Mutations in a minibinder against pyridoxamine 5'-phosphate oxidase

The target was pyridoxamine 5'-phosphate oxidase from Campylobacterales.

Target sequence: MMDLKEIAQFLDDNAPAFLATLGTCGNPRVRPIQSPLLVGDKIYFCTANTKGLFKHIKNYNDIEFCSCAKDGTFLRLRANAVFEPNLEVKKMMFKKYPYLVNLYETPQNPKFEVFYLDHLSARMQFMNGEFKLFKA

Starting binder sequence: GELTEDEIALLESVAKIWGMDFQYLLERGARDPRFLRRILARFLAAMRRIFGPVKDDLDNDEEYERLRRRR

This is the structural model for those sequences.
């Protein structure tokens, strides 16, 4: 059994994760993402509403991530991404990722978005064949 | 000379994201202002492109489809 803190820690230790979305063209699309933030019982990420992934998620919010450690252990996450107008989480993002000041200037930037992972399920796979599961 | 708190935090991000030795970045950045300026400028330019507010073509479905069909 795995808990949410373990998931968040793995994402922190093995950034970037690679986020898969359904493109508006109907094809799978993938890109790196590296802003995990655990707040309460939710894992958040940040992005800009000018990125294609924002459009993809607004159209179809079922997503998957993969993150891999150097030893071959990998974590696969499946969730529904939910954008949230949450200034306090945005401020916490800026505190955790100081480079965001240089990218967005302030947490109130109208292009700056945070989303959390709803209905999260996860599988961590080890090279010895063992695995751990999580389901929200 | 002396690194600011903001510069130290950015160099820590460089070390983590680009897989570089943090102590080396601190020592080199403190003694070589041109190195410091260049490494931070390059890092922030990359971060802006990938994660910043600038629209990018990486997830542009129309451009992706056009390039796929040009064979």
């Amino acid at each position: 059994m795995m808990d949410l803190k373990e998931i968040a820690q793995f994402l922190d230790d093995n950034a970037p994760a690679f986020l898969a979305t359904l493109g508006t063209c109907g094809n799978p699309r993938v890109r790196p993402i590296q802003s995990p933030l655990l707040v309460g019982d939710k894992i958040y990420f940040c992005t800009a509403n000018t990125k294609g992934l924002f459009k993809h998620i607004k159209n179809y919010n079922d997503i998957e991530f993969c993150s891999c450690a150097k030893d071959g252990t990998f974590l696969r996450l499946r969730a529904n991404a939910v954008f949230e107008p949450n200034l306090e989480v945005k401020k916490m993002m800026f505190k955790k990722y100081p480079y965001l000041v240089n990218l967005y200037e302030t947490p109130q930037n109208p292009k700056f978005e945070v989303f959390y992972l709803d209905h999260l399920s996860a599988r961590m796979q080890f090279m010895n064949g063992e695995f751990k599961l999580f389901k929200a | 000379g002396e690194l600011t708190e903001d510069e130290i935090a950015l160099l820590e991000s460089v070390a983590k994201i680009w897989g570089m030795d943090f102590q080396y970045l601190l020592e080199r950045g403190a003694r070589d202002p041109r190195f410091l300026r260049r490494i931070l400028a390059r890092f922030l330019a990359a971060m802006r492109r990938i994660f910043g507010p600038v629209k990018d073509d990486l997830d542009n479905d129309e451009e992706y489809e056009r390039l796929r069909r040009r064979r």

All structures and binding effects were computed rather than measured, and may be mistaken.

The first variant changed the binder's P to G at position 53 and D to H at position 56, both in a loop. P53 had lain against target Y104 and K111, its backbone hydrogen-bonded to T50, while D56 had formed a salt bridge with target K51. With these mutations, predicted binding weakened greatly, and the starting design remained the current lead. The binder could not be placed reliably on the target. Exchanging rigid proline for glycine may have loosened the loop, but the two effects could not be separated.

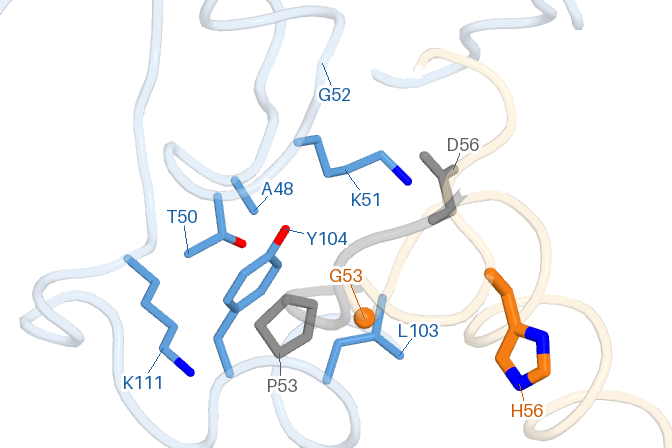
P to G at position 53 and D to H at position 56, with old side chains gray, new ones orange and target residues, including K51 and Y104, blue. The close-ups each come from a single predicted structure, whose polar contacts are dashed; the text follows the consensus of the predictions, so the two can differ.

In helix 1, L to R at position 10 replaced a leucine resting on target Y99. When arginine was introduced, computed affinity fell sharply. It only grazed target N102, and binder A9 lost contact with target P98, suggesting that a long, charged side chain suited this hydrophobic patch poorly.

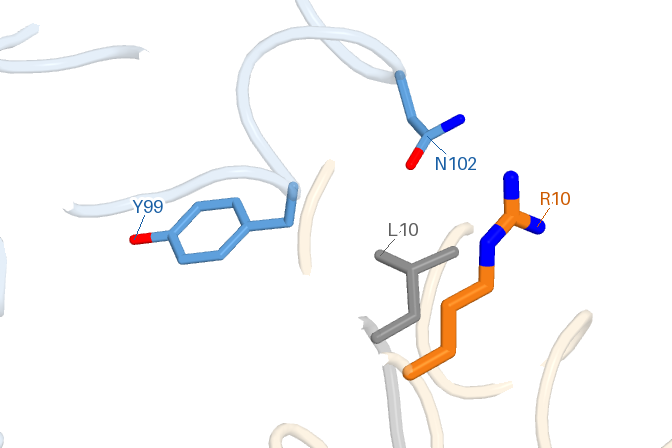
L to R at position 10, with target Y99 and N102.

The next variant combined L to E at position 44, in helix 3, with L to H at position 58, in the loop. L44 had touched target N102, and the L58 backbone had hydrogen-bonded to target R29. Following these mutations, the binder was expected to bind less tightly. Both contacts survived, although neighbouring salt bridges rearranged. Losing hydrophobic surface may have mattered, but neither mutation was tested alone.

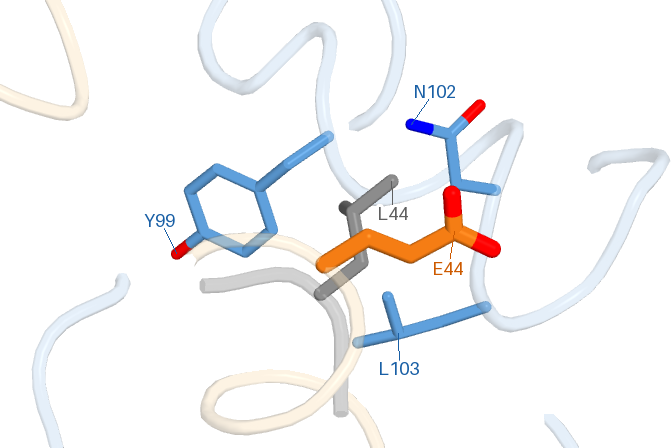
L to E at position 44, with target Y99, N102 and L103.

F to N at position 51, ending helix 3, was paired with D to E at loop position 57. F51 had packed against target I33 and Q34 and made a backbone hydrogen bond to Y104; D57 had no lasting contact. The prediction marked the pair as probably indistinguishable from the current lead, which was retained. N51 kept the backbone bond, while binder M47 and I50 met target Q34, perhaps compensating for the missing ring.

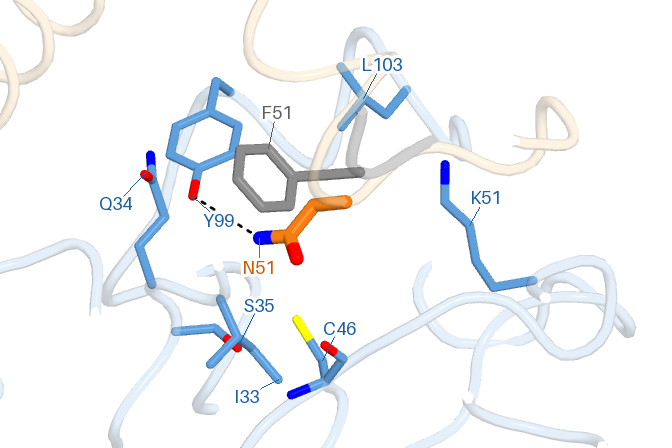
F to N at position 51, with target I33 and Q34.

D to T at loop position 59 replaced a residue that had formed a salt bridge with target R31 and touched G52 and H56. With threonine, predicted binding improved, and this variant became the current lead. T59 lay against target K51 and G52, and binder L58 settled onto target R29 and R31. Better loop packing may have outweighed the salt bridges lost at binder positions 56 and 59.

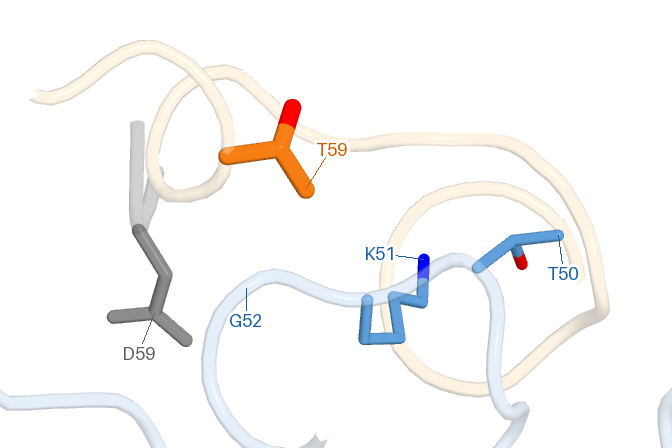
D to T at position 59, with target T50, K51 and G52 and the old binder superimposed on the new pose.

In helix 3, F to I at position 43 removed a ring that had rested on target Y99. When isoleucine took its place, modelled affinity fell. I43 made no persistent contact, and nearby packing shifted. The shorter, branched side chain probably could not reach the tyrosine.

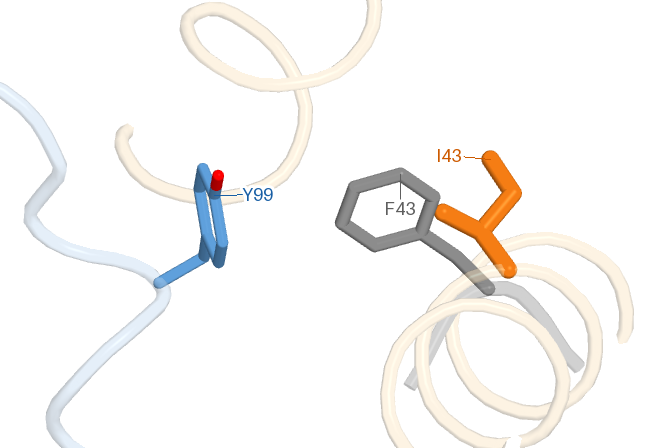
F to I at position 43, with target Y99.

R to Y at position 48, in helix 3, accompanied P to Y at loop position 53. R48 had hydrogen-bonded to the backbone of target N102 and touched L103; P53 had contacted target T50, Y104 and K111. Following these mutations, the binder was predicted to bind less tightly. Y53 preserved the proline's contacts, whereas Y48 kept only the packing. The lost hydrogen bond or a more flexible loop could have been responsible.

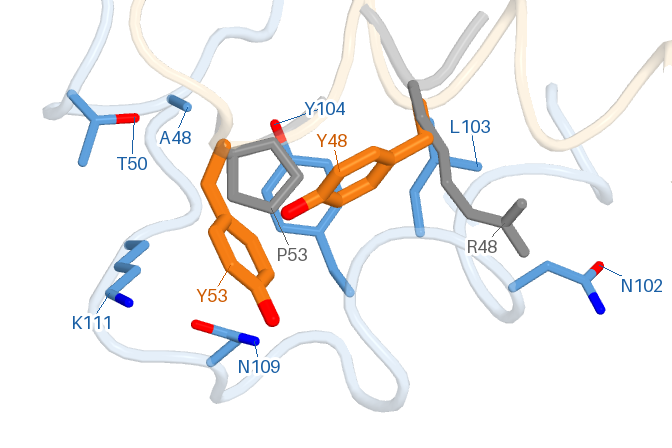
R to Y at position 48 and P to Y at position 53, with target N102, L103 and Y104.

K to R at position 16, in helix 1, came with D to N at position 61, in helix 4. K16 had brushed target D12. D61 had nestled against target G23, T24 and C25, hydrogen-bonded to T24 and H56, and formed a salt bridge with R29. The calculation flagged this variant as probably looser than the current lead. R16 had no stable partner, and N61 merely skimmed target R29. Removing the carboxylate from that polar network seemed the likelier cause, though it was not isolated.

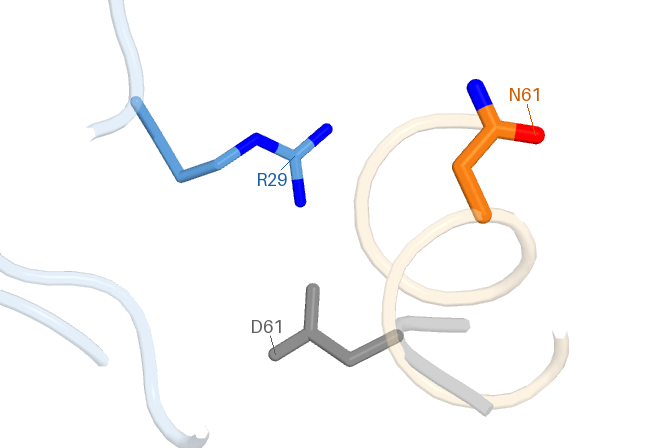
D to N at position 61, with target R29 and the old binder superimposed on the new pose.

F to L at position 51 again replaced the ring beside target I33 and Q34. With leucine, predicted binding held steady, leaving the current lead in place. L51 touched target Y99 and kept the backbone bond to Y104, while binder M47 and I50 reached target Q34 and P32, respectively. The ring appeared dispensable.

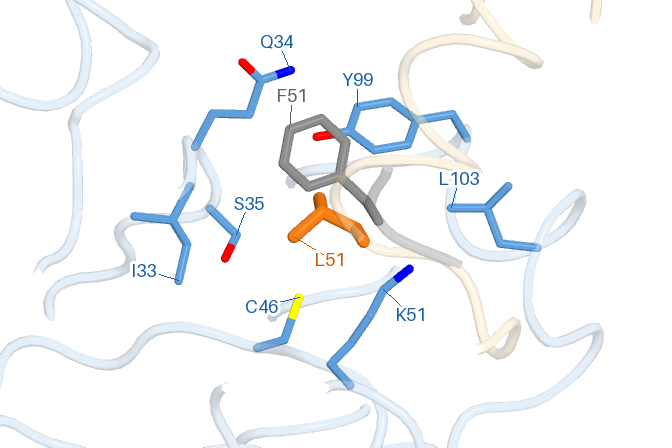
F to L at position 51, with target I33, Q34 and Y99.

In helix 1, S to D at position 13 altered a residue in slight contact with target P98 and Y99. When aspartate was introduced, computed affinity dropped. D13 only brushed Y99, so the cost may have come from placing an unpaired charge beside a largely nonpolar surface.

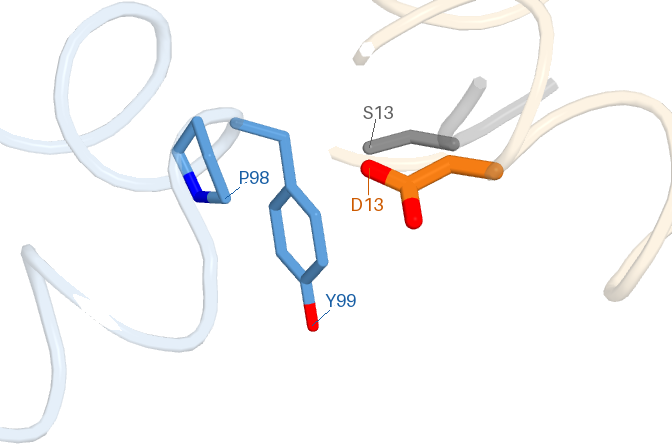
S to D at position 13, with target P98 and Y99.

V to E at position 54 changed a loop residue whose backbone had hydrogen-bonded to target K51. Following this mutation, the binder was expected to bind more tightly, and it became the current lead. That bond persisted, and binder G52 gained a backbone bond to target Y104, although some contacts elsewhere were lost. The glutamate side chain found no steady partner; removing the branched valine may instead have let the loop settle differently.

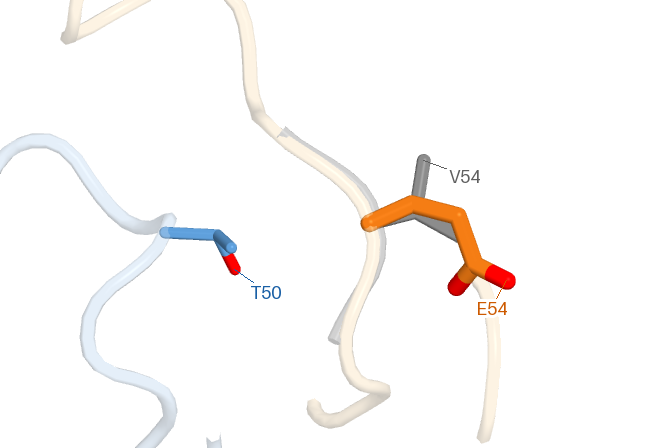
V to E at position 54, with target T50.

Next along the loop, K to Y at position 55 replaced a lysine that had grazed target T50 and K51. The prediction marked this variant as probably looser than the current lead. Y55 gained a backbone bond to target K51, but binder E54 lost its own, and binder G52 lost its bond to target Y104. The bulky ring may have displaced the loop.

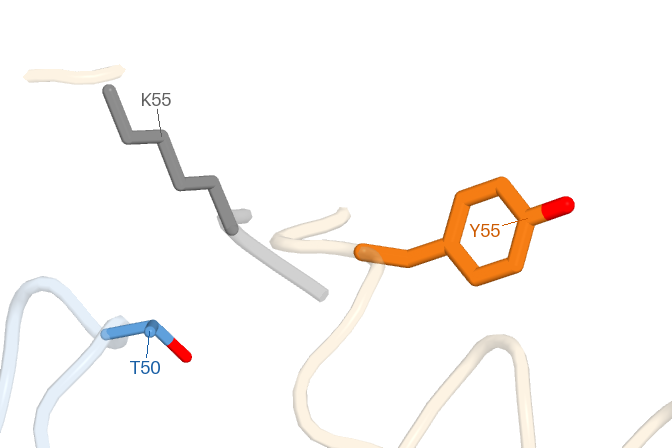
K to Y at position 55, with target T50.

I to M at position 50, in helix 3, was combined with E to G at position 54. I50 had lightly touched target P32 and K51, and the E54 backbone had bonded to K51. With both mutations, modelled binding was essentially unchanged, and neither was kept. M50 packed against target P32, and the G54 backbone bonded to target T50 and K51. Either the glutamate's charge was unnecessary or methionine offset its loss.

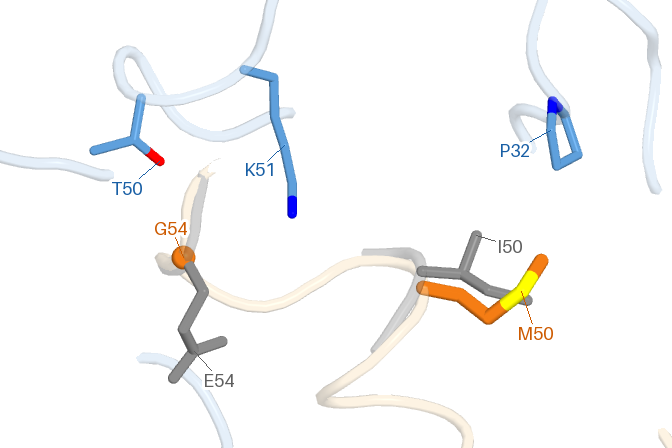
I to M at position 50 and E to G at position 54, with target P32, T50 and K51.

L to D at loop position 58 replaced the leucine lying across target R29 and R31. When aspartate was put there, predicted affinity held, and the current lead stood. D58 formed salt bridges with both arginines, which perhaps only repaid the lost packing and the cost of stripping water from the charges.

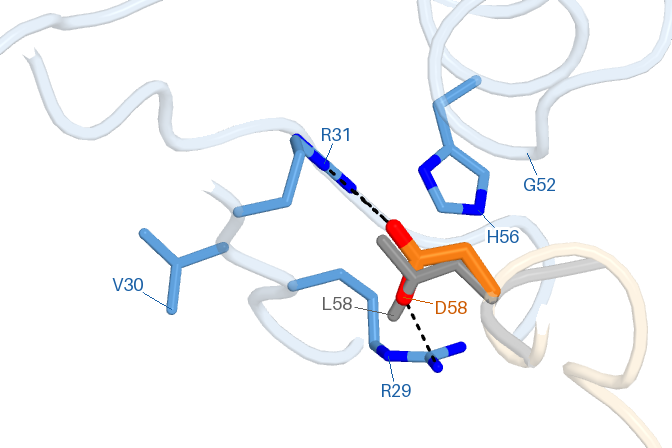
L to D at position 58, with target R29 and R31.

D to Q at position 6, in helix 1, was joined by F to N at position 51. D6 had lacked a stable contact, while F51 had contacted target I33, Q34 and Y104. Following these mutations, the binder was predicted to bind more tightly, and both entered the current lead. Q6 hydrogen-bonded to target N102 and the backbone of P98. N51 kept its backbone bond, and binder M47 and I50 again met target Q34. The earlier tolerance at position 51 pointed towards Q6 as the source of the gain, but it was never tested alone.

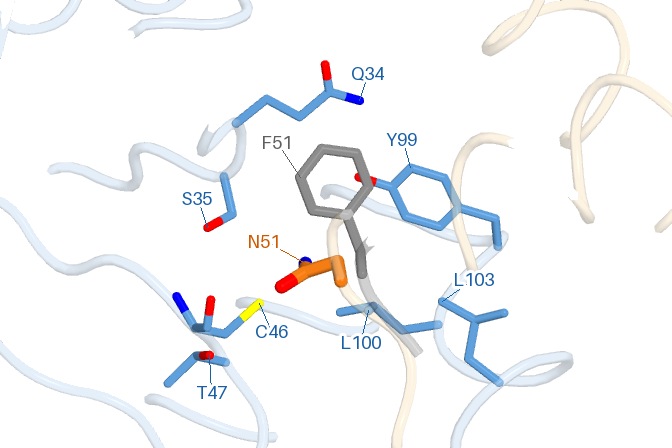
F to N at position 51, with target Q34, Y99 and L103.

L to W at position 10 was paired with D to A at position 56. L10 had rested on target Y99, and D56 had touched target K51 and bonded to the backbone of G52. The calculation flagged the pair as probably far looser than the current lead. W10 contacted target P98, Y99 and N102, but binder Q6 lost both hydrogen bonds, and A56 only grazed target T50. Tryptophan may have crowded out the glutamine while alanine weakened the loop's hold.

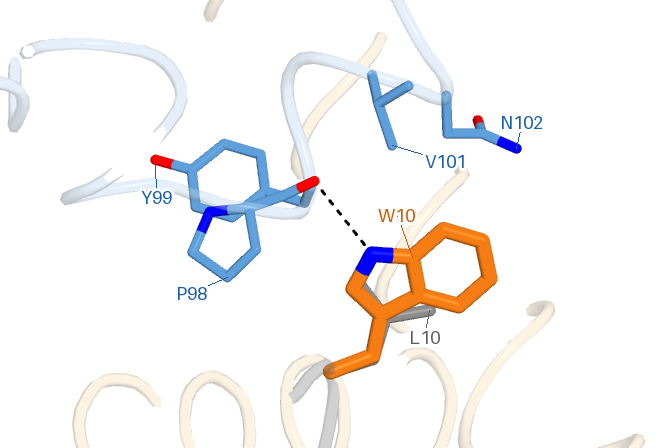
L to W at position 10, with target P98, Y99 and N102.

In helix 1, I to V at position 17 shortened a side chain in marginal contact with target Q34 and Y99. With valine, predicted binding held steady, and isoleucine was retained. V17 made no lasting contact, consistent with a peripheral role.

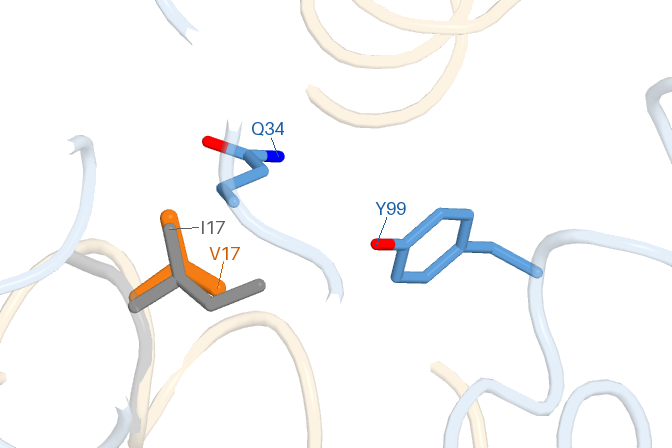
I to V at position 17, with target Q34 and Y99.

The best design carried D to Q at position 6, F to N at position 51, V to E at position 54 and D to T at position 59. It was predicted to bind far better than the starting design, with a confidently modelled interface.

Final binder sequence: GELTEQEIALLESVAKIWGMDFQYLLERGARDPRFLRRILARFLAAMRRINGPEKDDLTNDEEYERLRRRR

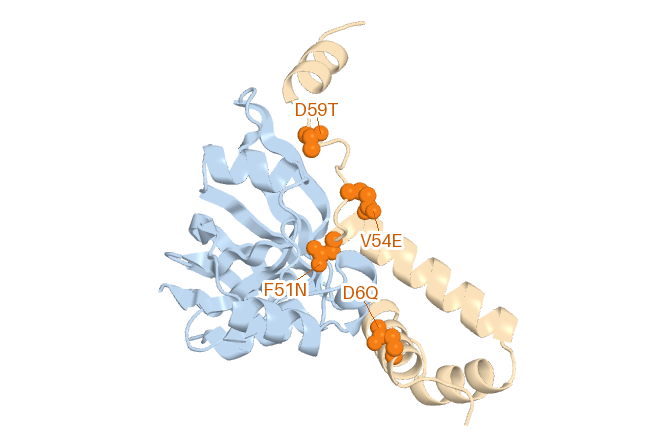
The final complex, with the target pale blue, the binder pale orange and the mutated side chains as orange spheres.

Overall, the predictions favored hydrophobic packing around target P98 and Y99, supplied by binder A9, L10, F43 and M47 and bordered by hydrogen bonds from Q6 and R48. Leucine at position 10 and an aromatic ring at 43 were preferred, whereas arginine at 10 and aspartate at 13 were disfavored. Variants with tryptophan at 10, glutamate at 44 or tyrosine at 48 also fared worse, though each carried a second mutation.

Along target T50, K51 and Y104, the predictions favored preserving the backbone hydrogen bonds of binder positions 51 to 54. This meant keeping P53 and nearby D56, both changed only in pairs, choosing glutamate over valine at 54 and avoiding tyrosine at 55; position 51 accepted varied side chains. Near target R29 and R31, they favored threonine at binder position 59, either leucine or aspartate at 58, and probably a carboxylate at 61. Salt bridges alone were a poor guide to predicted affinity, and charge appeared most useful where packing and hydrogen bonds supported it.